The target was Coenzyme PQQ synthesis protein D (PqqD) from Cyclonatronum, possibly a single domain of it: MSHPKISDIIKQRPNFASEPVNGERILVPVRGRMAEFNTMLTLNPSASVLWEAINEQTTIESLVEALTNKYEVDRETARADVNEFIDELHTFMTSVPN

The starting antibody Fv, numbered sequentially along each chain, was: VH: QVQLQESGPGLVAPSQSLSITCTVSGFSLSKYKINWVRQPPGKGLEWLGMIINDRIMAYNSALKSRLSISKDNSKSQVFLKMNSLHTDDTARYYCARQDDNTLDYWGQGTTVTVSS VL: DIVLTQSPASLSASVGETVTITCRASGNLDDRVAWYQQKQGKSPQLLVYYADNLADGVPSRFSGSGSGTQYSLKINSLQPDDFGSYYCQHYFFSHTFGGGTKLEIK

Here is the predicted structure of the unmutated complex.
């Protein structure tokens, strides 16, 4: 069972261009009304790791493991960070009303 | 009582970097987005960017190559850094708390003059 | 880019008059519009959000209206304390401010 916000993120991903820059990642809307606002998001290195780990098999726990495998962070803190990241990324990628 | 207070260098030479600190109190920095807005003398407000959380920032696309926003939740501080300053960067710089989608509390601002 | 154009850029009015300030957008804002007041030498203060909702503590003589690409701030029965600058802002995801309207009391 996929997380509903993760599923939405995957569905919206083709509407955004993603480019690594100096260890960070830039997300830029390239389609739809969001692109009219000249808005961009910058993901720091750990958020870039999470972005790249998102696929159709992704769960909150698989993202937690992606963080704990690469960074010195306890699992509870990583889970809070992952949930916050997914919430804000989902808000950004789905914020354009039709 | 919600408060934000900016602290910056005052005078900076062109081509150098600007660093401004926003110190907050009366709310948890981990629960609110903090925005930076500047105002050149006699001119209007310009949004610079915001820190959404520890990992995600948004920037005014015209300025993004020169801007960096970060924070330290344990110190209740948000940091603005701007590189490659020009005299046109002379302005009063504000930090402001975002509640939902509006800027409900503002600092008093700090004036930065970029001059040789 | 969404551009906000405020008009007029400045205006003078007498105490007791009613004034309207307009904010025009280059694209639909879906009512995600706020209005701020900035008195001389002070920080901006929120007046209106979501186009027509008054922020807490704002006198009822202020009102916002509009939809789509055109929004207005109306100030009924101007008081001496109302002079200053007024800015519209859209806040879809990022923030964009209008150029401002300076209101001077005659």

All structures and changes in binding described here came from prediction, not from measurement.

The first mutant, heavy-chain K33M, was computed to be strongly unfavorable. In the starting design this CDR-H1 lysine formed a salt bridge with E88, on a helix of the target. With methionine there, the complex could no longer be modelled reliably. Methionine has much of lysine's length but none of its charge, which suggested that the pairing with E88 helped hold the antibody in place.

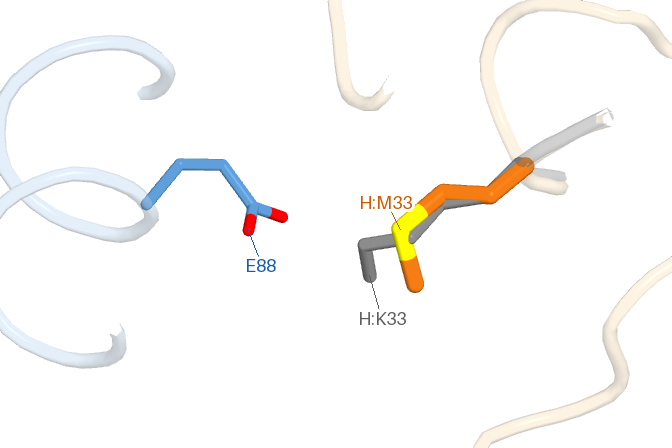
Heavy-chain K33M is laid onto the earlier design's pose beside target E88, with the old side chain in gray, the new one in orange and target residues in blue. Dashes in these pictures mark polar contacts in a single prediction; the description keeps to bonds found in a majority of the models.

Light-chain D52S+F92M was predicted to be neutral. Position 52, in CDR-L2, had no consistent contact with the target as either aspartate or serine. In CDR-L3, the phenylalanine at 92 had rested against target loop residues F37, V96 and P97, and methionine kept F37 and V96. Its neighbor, light-chain F93, lost touch with target L41. A flexible hydrophobic side chain seemed an adequate substitute for the ring, and the starting sequence remained the best design so far.

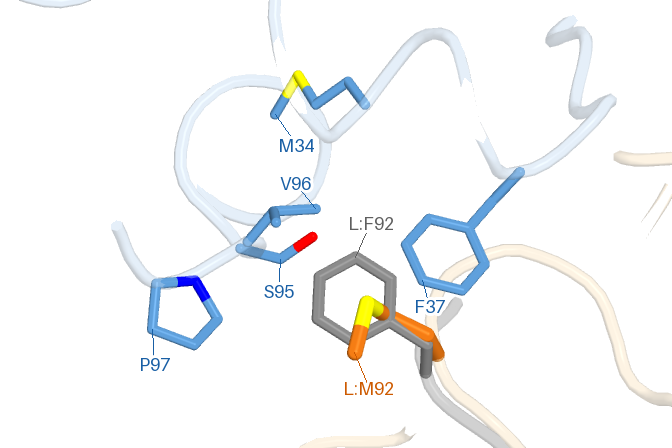
Light-chain F92M is shown with target M34, F37, S95, V96 and P97.

With heavy-chain K33Y+A58G, the modelled interface deteriorated sharply, and no dependable binding arrangement emerged. Tyrosine could not replace the charge that had paired with target E88, while glycine removed a CDR-H2 methyl group that only grazed target M40 and L41. The two effects could not be separated, although the earlier result with methionine made the missing lysine a plausible cause.

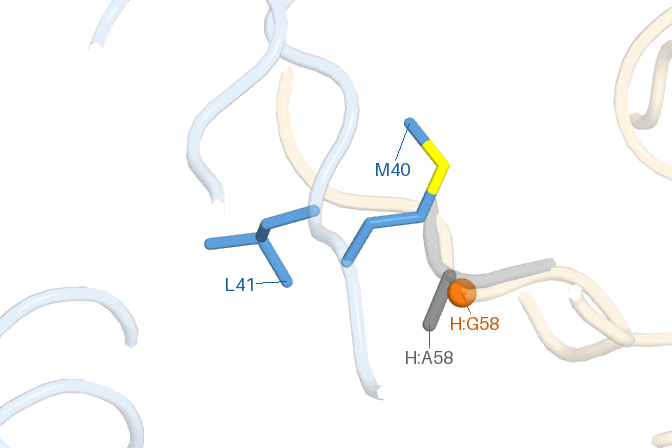
Heavy-chain A58G is laid onto the earlier design's pose near target M40 and L41.

Heavy-chain R55G was predicted to be highly deleterious. This CDR-H2 arginine had made a backbone-to-backbone hydrogen bond with target N44, lain against N44, A47 and D81, hydrogen-bonded to S46 and formed a salt bridge with D81. The mutant could not be placed on the target with any certainty. Glycine presumably left that space empty and loosened the loop, but the result did not reveal which of the arginine's interactions mattered.

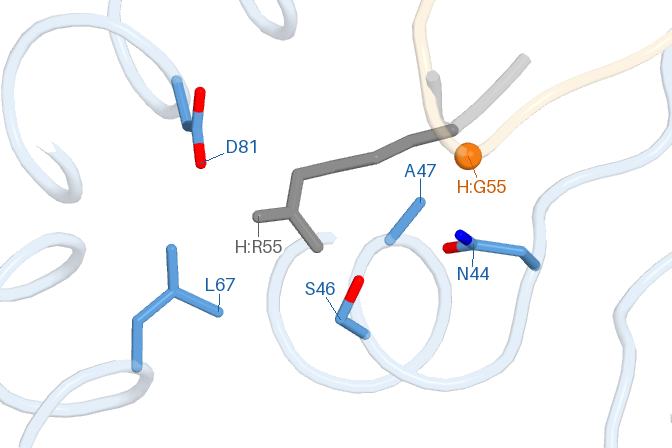
Heavy-chain R55G is laid onto the earlier design's pose among target N44, S46, A47, L67 and D81.

Heavy-chain A58V left the modelled interaction essentially unchanged. Like alanine, valine only brushed M40 and L41 on the target's strand, so the extra bulk apparently found little to fill. Nearby, heavy-chain R55 lost contact with target A47, and light-chain F93 traded target L41 for T91. The mutation was not kept.

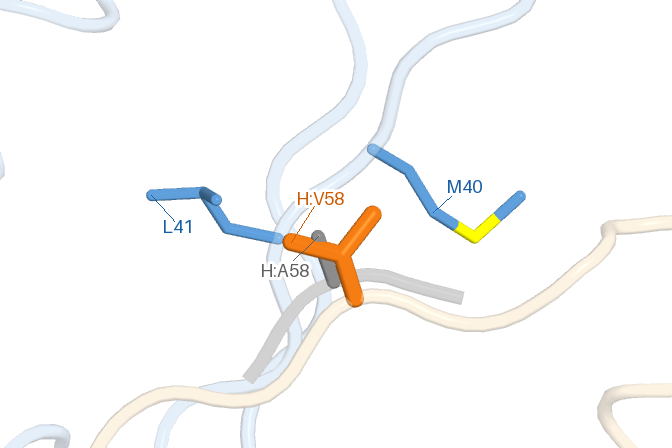
Heavy-chain A58V is shown next to target M40 and L41.

For light-chain F93M, the prediction was neutral too. The CDR-L3 phenylalanine had touched target L41 and F92, whereas methionine reached only target F92. Giving up the ring and the L41 contact at no evident cost suggested that this position did not need an aromatic residue.

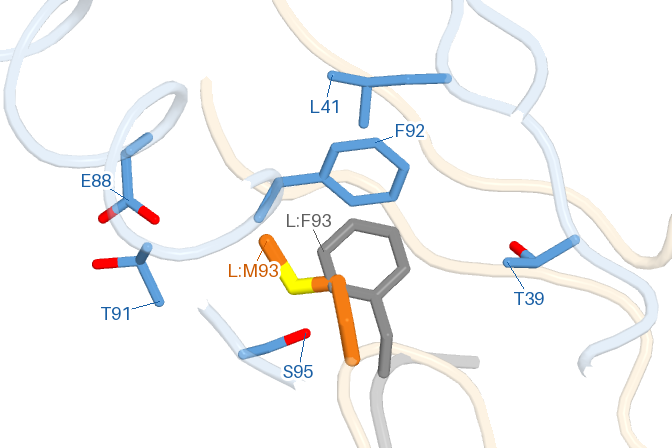
Light-chain F93M is shown with target T39, L41, E88, T91, F92 and S95.

The modelled interaction got weaker with light-chain D30F. The aspartate, in CDR-L1, had formed a salt bridge with target R33, and phenylalanine instead leaned against target P97. Aromatic rings often sit well on proline, but here that contact apparently did not repay the loss of the charge pair. The starting sequence was still the best design so far.

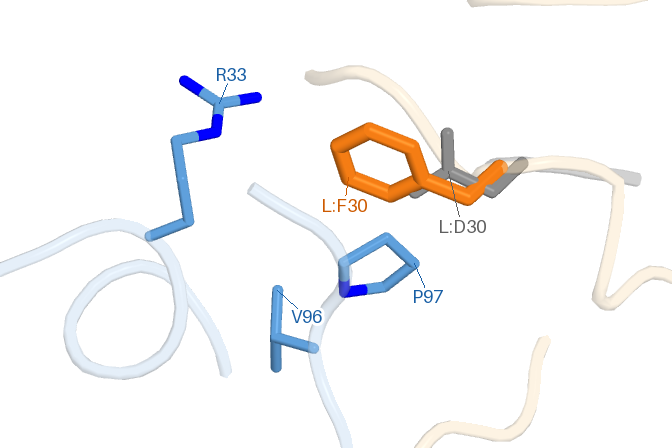
Light-chain D30F is shown with target R33, V96 and P97.

Heavy-chain R55M was computed to be strongly favorable. Methionine gave up the salt bridge with target D81 and the hydrogen bond to S46, but kept the backbone bond to N44 and the packing against N44, A47 and D81. It also reached target E84 and F85. Elsewhere, heavy-chain W47 met target T39, heavy-chain N53 gained a hydrogen bond to E84, and the bond from heavy-chain S61 to N38 became a backbone-to-backbone one.

Taken with the glycine result, this suggested that position 55 needed a side chain to fill the space between the target's helices, and that a nonpolar one suited A47 and F85 better than a charged one. This mutant became the best design so far.

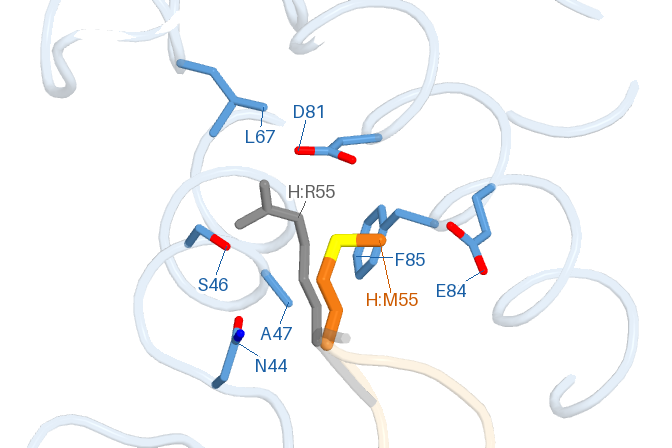
Heavy-chain R55M is shown among target N44, S46, A47, L67, D81, E84 and F85.

On that background, heavy-chain I56L + light-chain F93L made no appreciable difference to the modelled interface. Leucine at 56, in CDR-H2, retained isoleucine's contacts with target L41, L43 and F85 and added E88. Light-chain 93, by now touching target M34, T91 and F92, exchanged T91 for T39 and V96. Heavy-chain Y59 gained a backbone hydrogen bond to target T39 and light-chain I2 met E36, but heavy-chain W47 and light-chain S94 lost their interactions with T39. Gains and losses may have cancelled, and the pair was set aside.

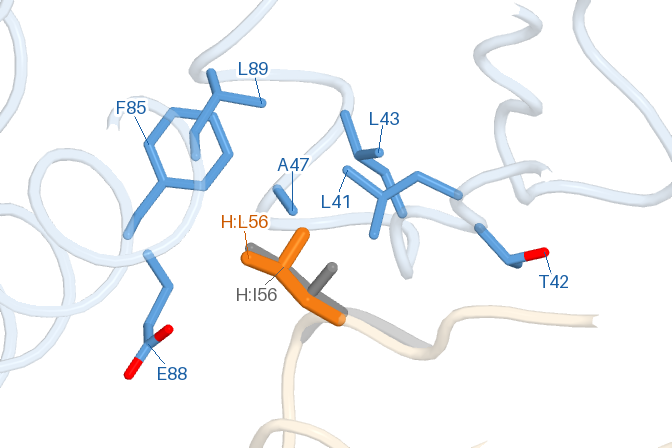
Heavy-chain I56L is shown with target L41, T42, L43, A47, F85, E88 and L89.

Light-chain S94R was predicted to be deleterious. The CDR-L3 serine had hydrogen-bonded to target T39, while arginine bonded to the backbone of F37 and N38 and lay against F37 and T39. However, heavy-chain W47 came away from T39, heavy-chain N53 lost its hydrogen bond to E84, and light-chain F93 parted from M34. The long side chain seemed to make its own contacts at the expense of the surrounding fit.

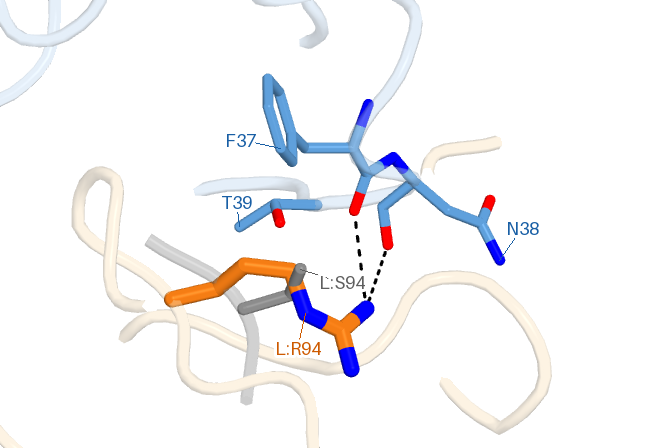
Light-chain S94R is shown with target F37, N38 and T39.

With light-chain S94G, the modelled interaction got stronger. Glycine lost the serine's hydrogen bond and scarcely reached target T39, and the only new contact was between the heavy-chain framework residue K64 and target T42. The contacts did not readily explain the gain. One reading, consistent with the arginine result, was that this spot favored minimal bulk or a more pliable backbone. The mutation joined heavy-chain R55M in the best design so far.

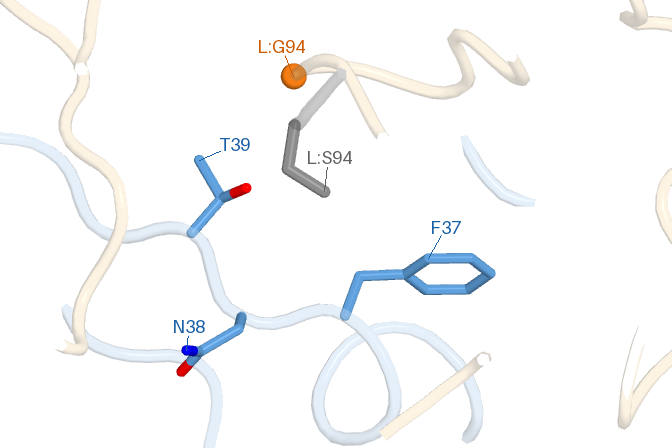
Light-chain S94G is shown with target F37, N38 and T39.

Light-chain F93L, now made on its own, was computed to be neutral. In this background phenylalanine touched target M34, F92 and S95. Leucine kept M34 and F92, left S95 and added F37, T39 and V96, while heavy-chain K64 lost its contact with T42. Reaching more of this largely hydrophobic patch was not enough to improve the prediction, and the mutant was not adopted.

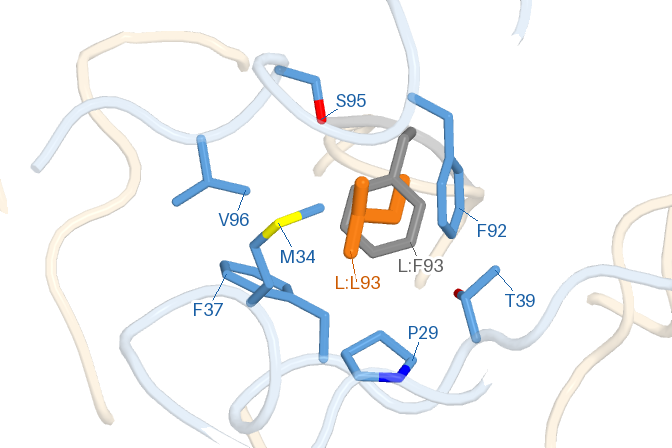
Light-chain F93L is shown with target P29, M34, F37, T39, F92, S95 and V96.

The modelled interface improved with light-chain F92M+F93L. Methionine at 92 kept only target F37, letting go of V96 and P97. Leucine at 93 again lay against target M34, F37, T39, F92 and V96, and this time also formed a backbone hydrogen bond to T39. Heavy-chain I56 extended its contacts to target E88 and L89, although heavy-chain N53 lost its hydrogen bond to E84.

Leucine alone had been neutral, as had methionine in an earlier background alongside light-chain D52S, so the benefit appeared to belong to the combination. Replacing both adjacent rings may have let CDR-L3 settle more closely against the target. Both mutations were carried into the best design so far.

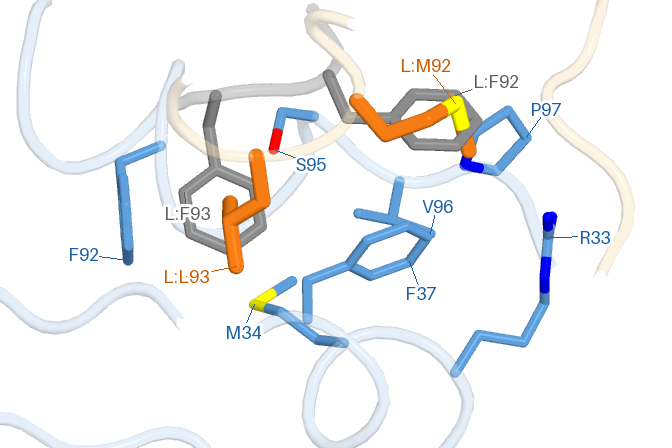
Light-chain F92M+F93L is shown with target R33, M34, F37, F92, S95, V96 and P97.

Heavy-chain D54N was predicted to have no real effect on binding. This CDR-H2 residue hydrogen-bonded to target N44 through its backbone, and asparagine did the same, with heavy-chain K64 slipping away from target T42. The negative charge appeared dispensable.

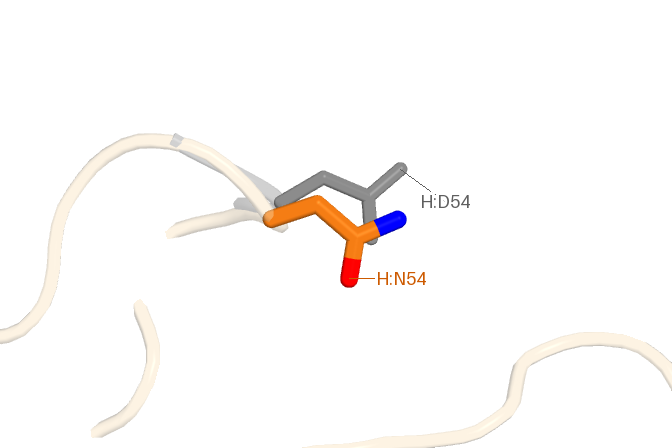
Heavy-chain D54N is shown with no target residue close enough to be drawn.

The prediction for heavy-chain D54Q was likewise neutral. Glutamine preserved the same backbone bond to target N44 despite its extra length, as would be expected if the side chain played little part in the interface. Aspartate stayed at position 54.

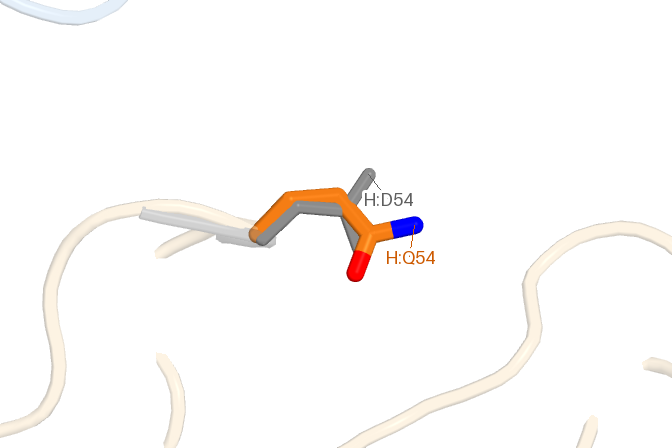
Heavy-chain D54Q is shown, again without any target residue near enough to draw.

Heavy-chain I56V + light-chain L93K was computed to be very unfavorable. The shorter valine still touched target L41 and L43 but no longer reached F85, E88 or L89. Lysine kept most of leucine's contacts, lost V96, and added hydrogen bonds to target S95 and the backbone of target F92. Light-chain D1 gained a backbone bond to target E36, while light-chain I2 lost its packing there and heavy-chain M55 lost E84. Poorer filling against the helix and a charge in a hydrophobic patch were both plausible causes, but neither mutation was tested alone.

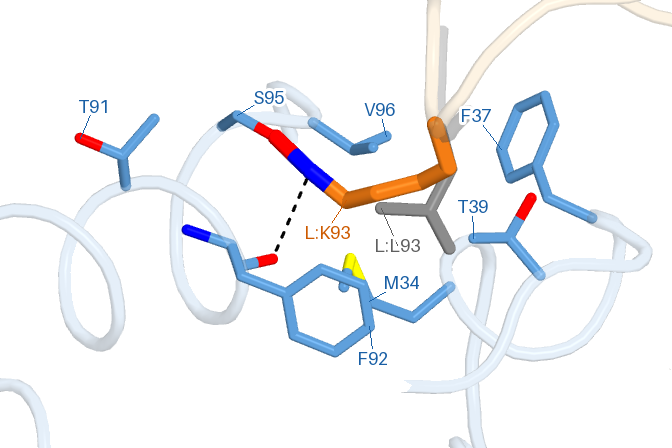
Light-chain L93K is shown with target M34, F37, T39, T91, F92, S95 and V96.

Heavy-chain N53K made the modelled interaction weaker. The CDR-H2 asparagine had rested against target E84, and lysine kept that contact while also reaching E88 and forming a salt bridge with it. The contacts alone did not account for the decline. Since heavy-chain K33 already paired with E88, a second lysine may have competed for the same carboxylate. The mutation was dropped.

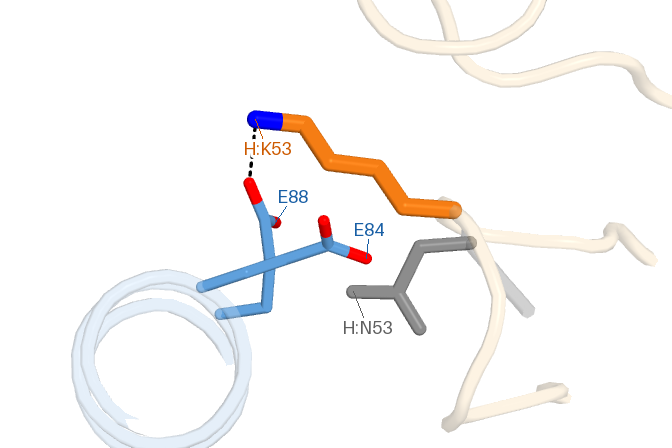
Heavy-chain N53K is shown with target E84 and E88.

The best design overall therefore carried heavy-chain R55M and light-chain F92M+F93L+S94G. It was predicted to bind far better than the starting antibody, and its interface was modelled with confidence.

Its sequence was: VH: QVQLQESGPGLVAPSQSLSITCTVSGFSLSKYKINWVRQPPGKGLEWLGMIINDMIMAYNSALKSRLSISKDNSKSQVFLKMNSLHTDDTARYYCARQDDNTLDYWGQGTTVTVSS VL: DIVLTQSPASLSASVGETVTITCRASGNLDDRVAWYQQKQGKSPQLLVYYADNLADGVPSRFSGSGSGTQYSLKINSLQPDDFGSYYCQHYMLGHTFGGGTKLEIK

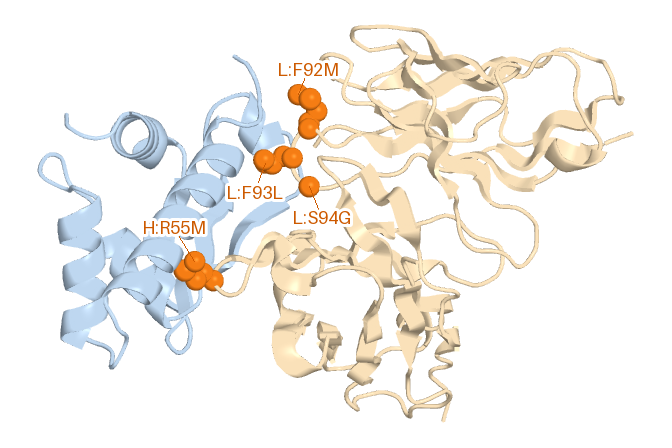
The whole final complex is shown with the target in pale blue, the antibody in pale orange and the side chains that differ from the start as orange spheres.

Taken together, the predictions favored a CDR-H2 that formed backbone hydrogen bonds along target M40, T42 and N44 while filling the neighboring surface with sizeable hydrophobic side chains. That meant methionine at heavy-chain 55, against target A47 and F85, and isoleucine or possibly leucine at 56, against L41, L43 and F85. They also favored keeping two charge pairs, heavy-chain K33 with target E88 and light-chain D30 with target R33. In CDR-L3, facing target M34, F37, T39 and F92, they preferred methionine and leucine together at light-chain 92 and 93, followed by glycine at 94. Heavy-chain 54 and 58 tolerated the conservative changes tried there singly.

The predictions argued against removing either charge pair, leaving heavy-chain 55 without a side chain, placing a bulky arginine at light-chain 94, or combining a smaller heavy-chain 56 with a charged light-chain 93. Nor did they reward every salt bridge: adding one from heavy-chain 53 was computed to be unfavorable, and the largest predicted gain came from trading the one at heavy-chain 55 for hydrophobic packing.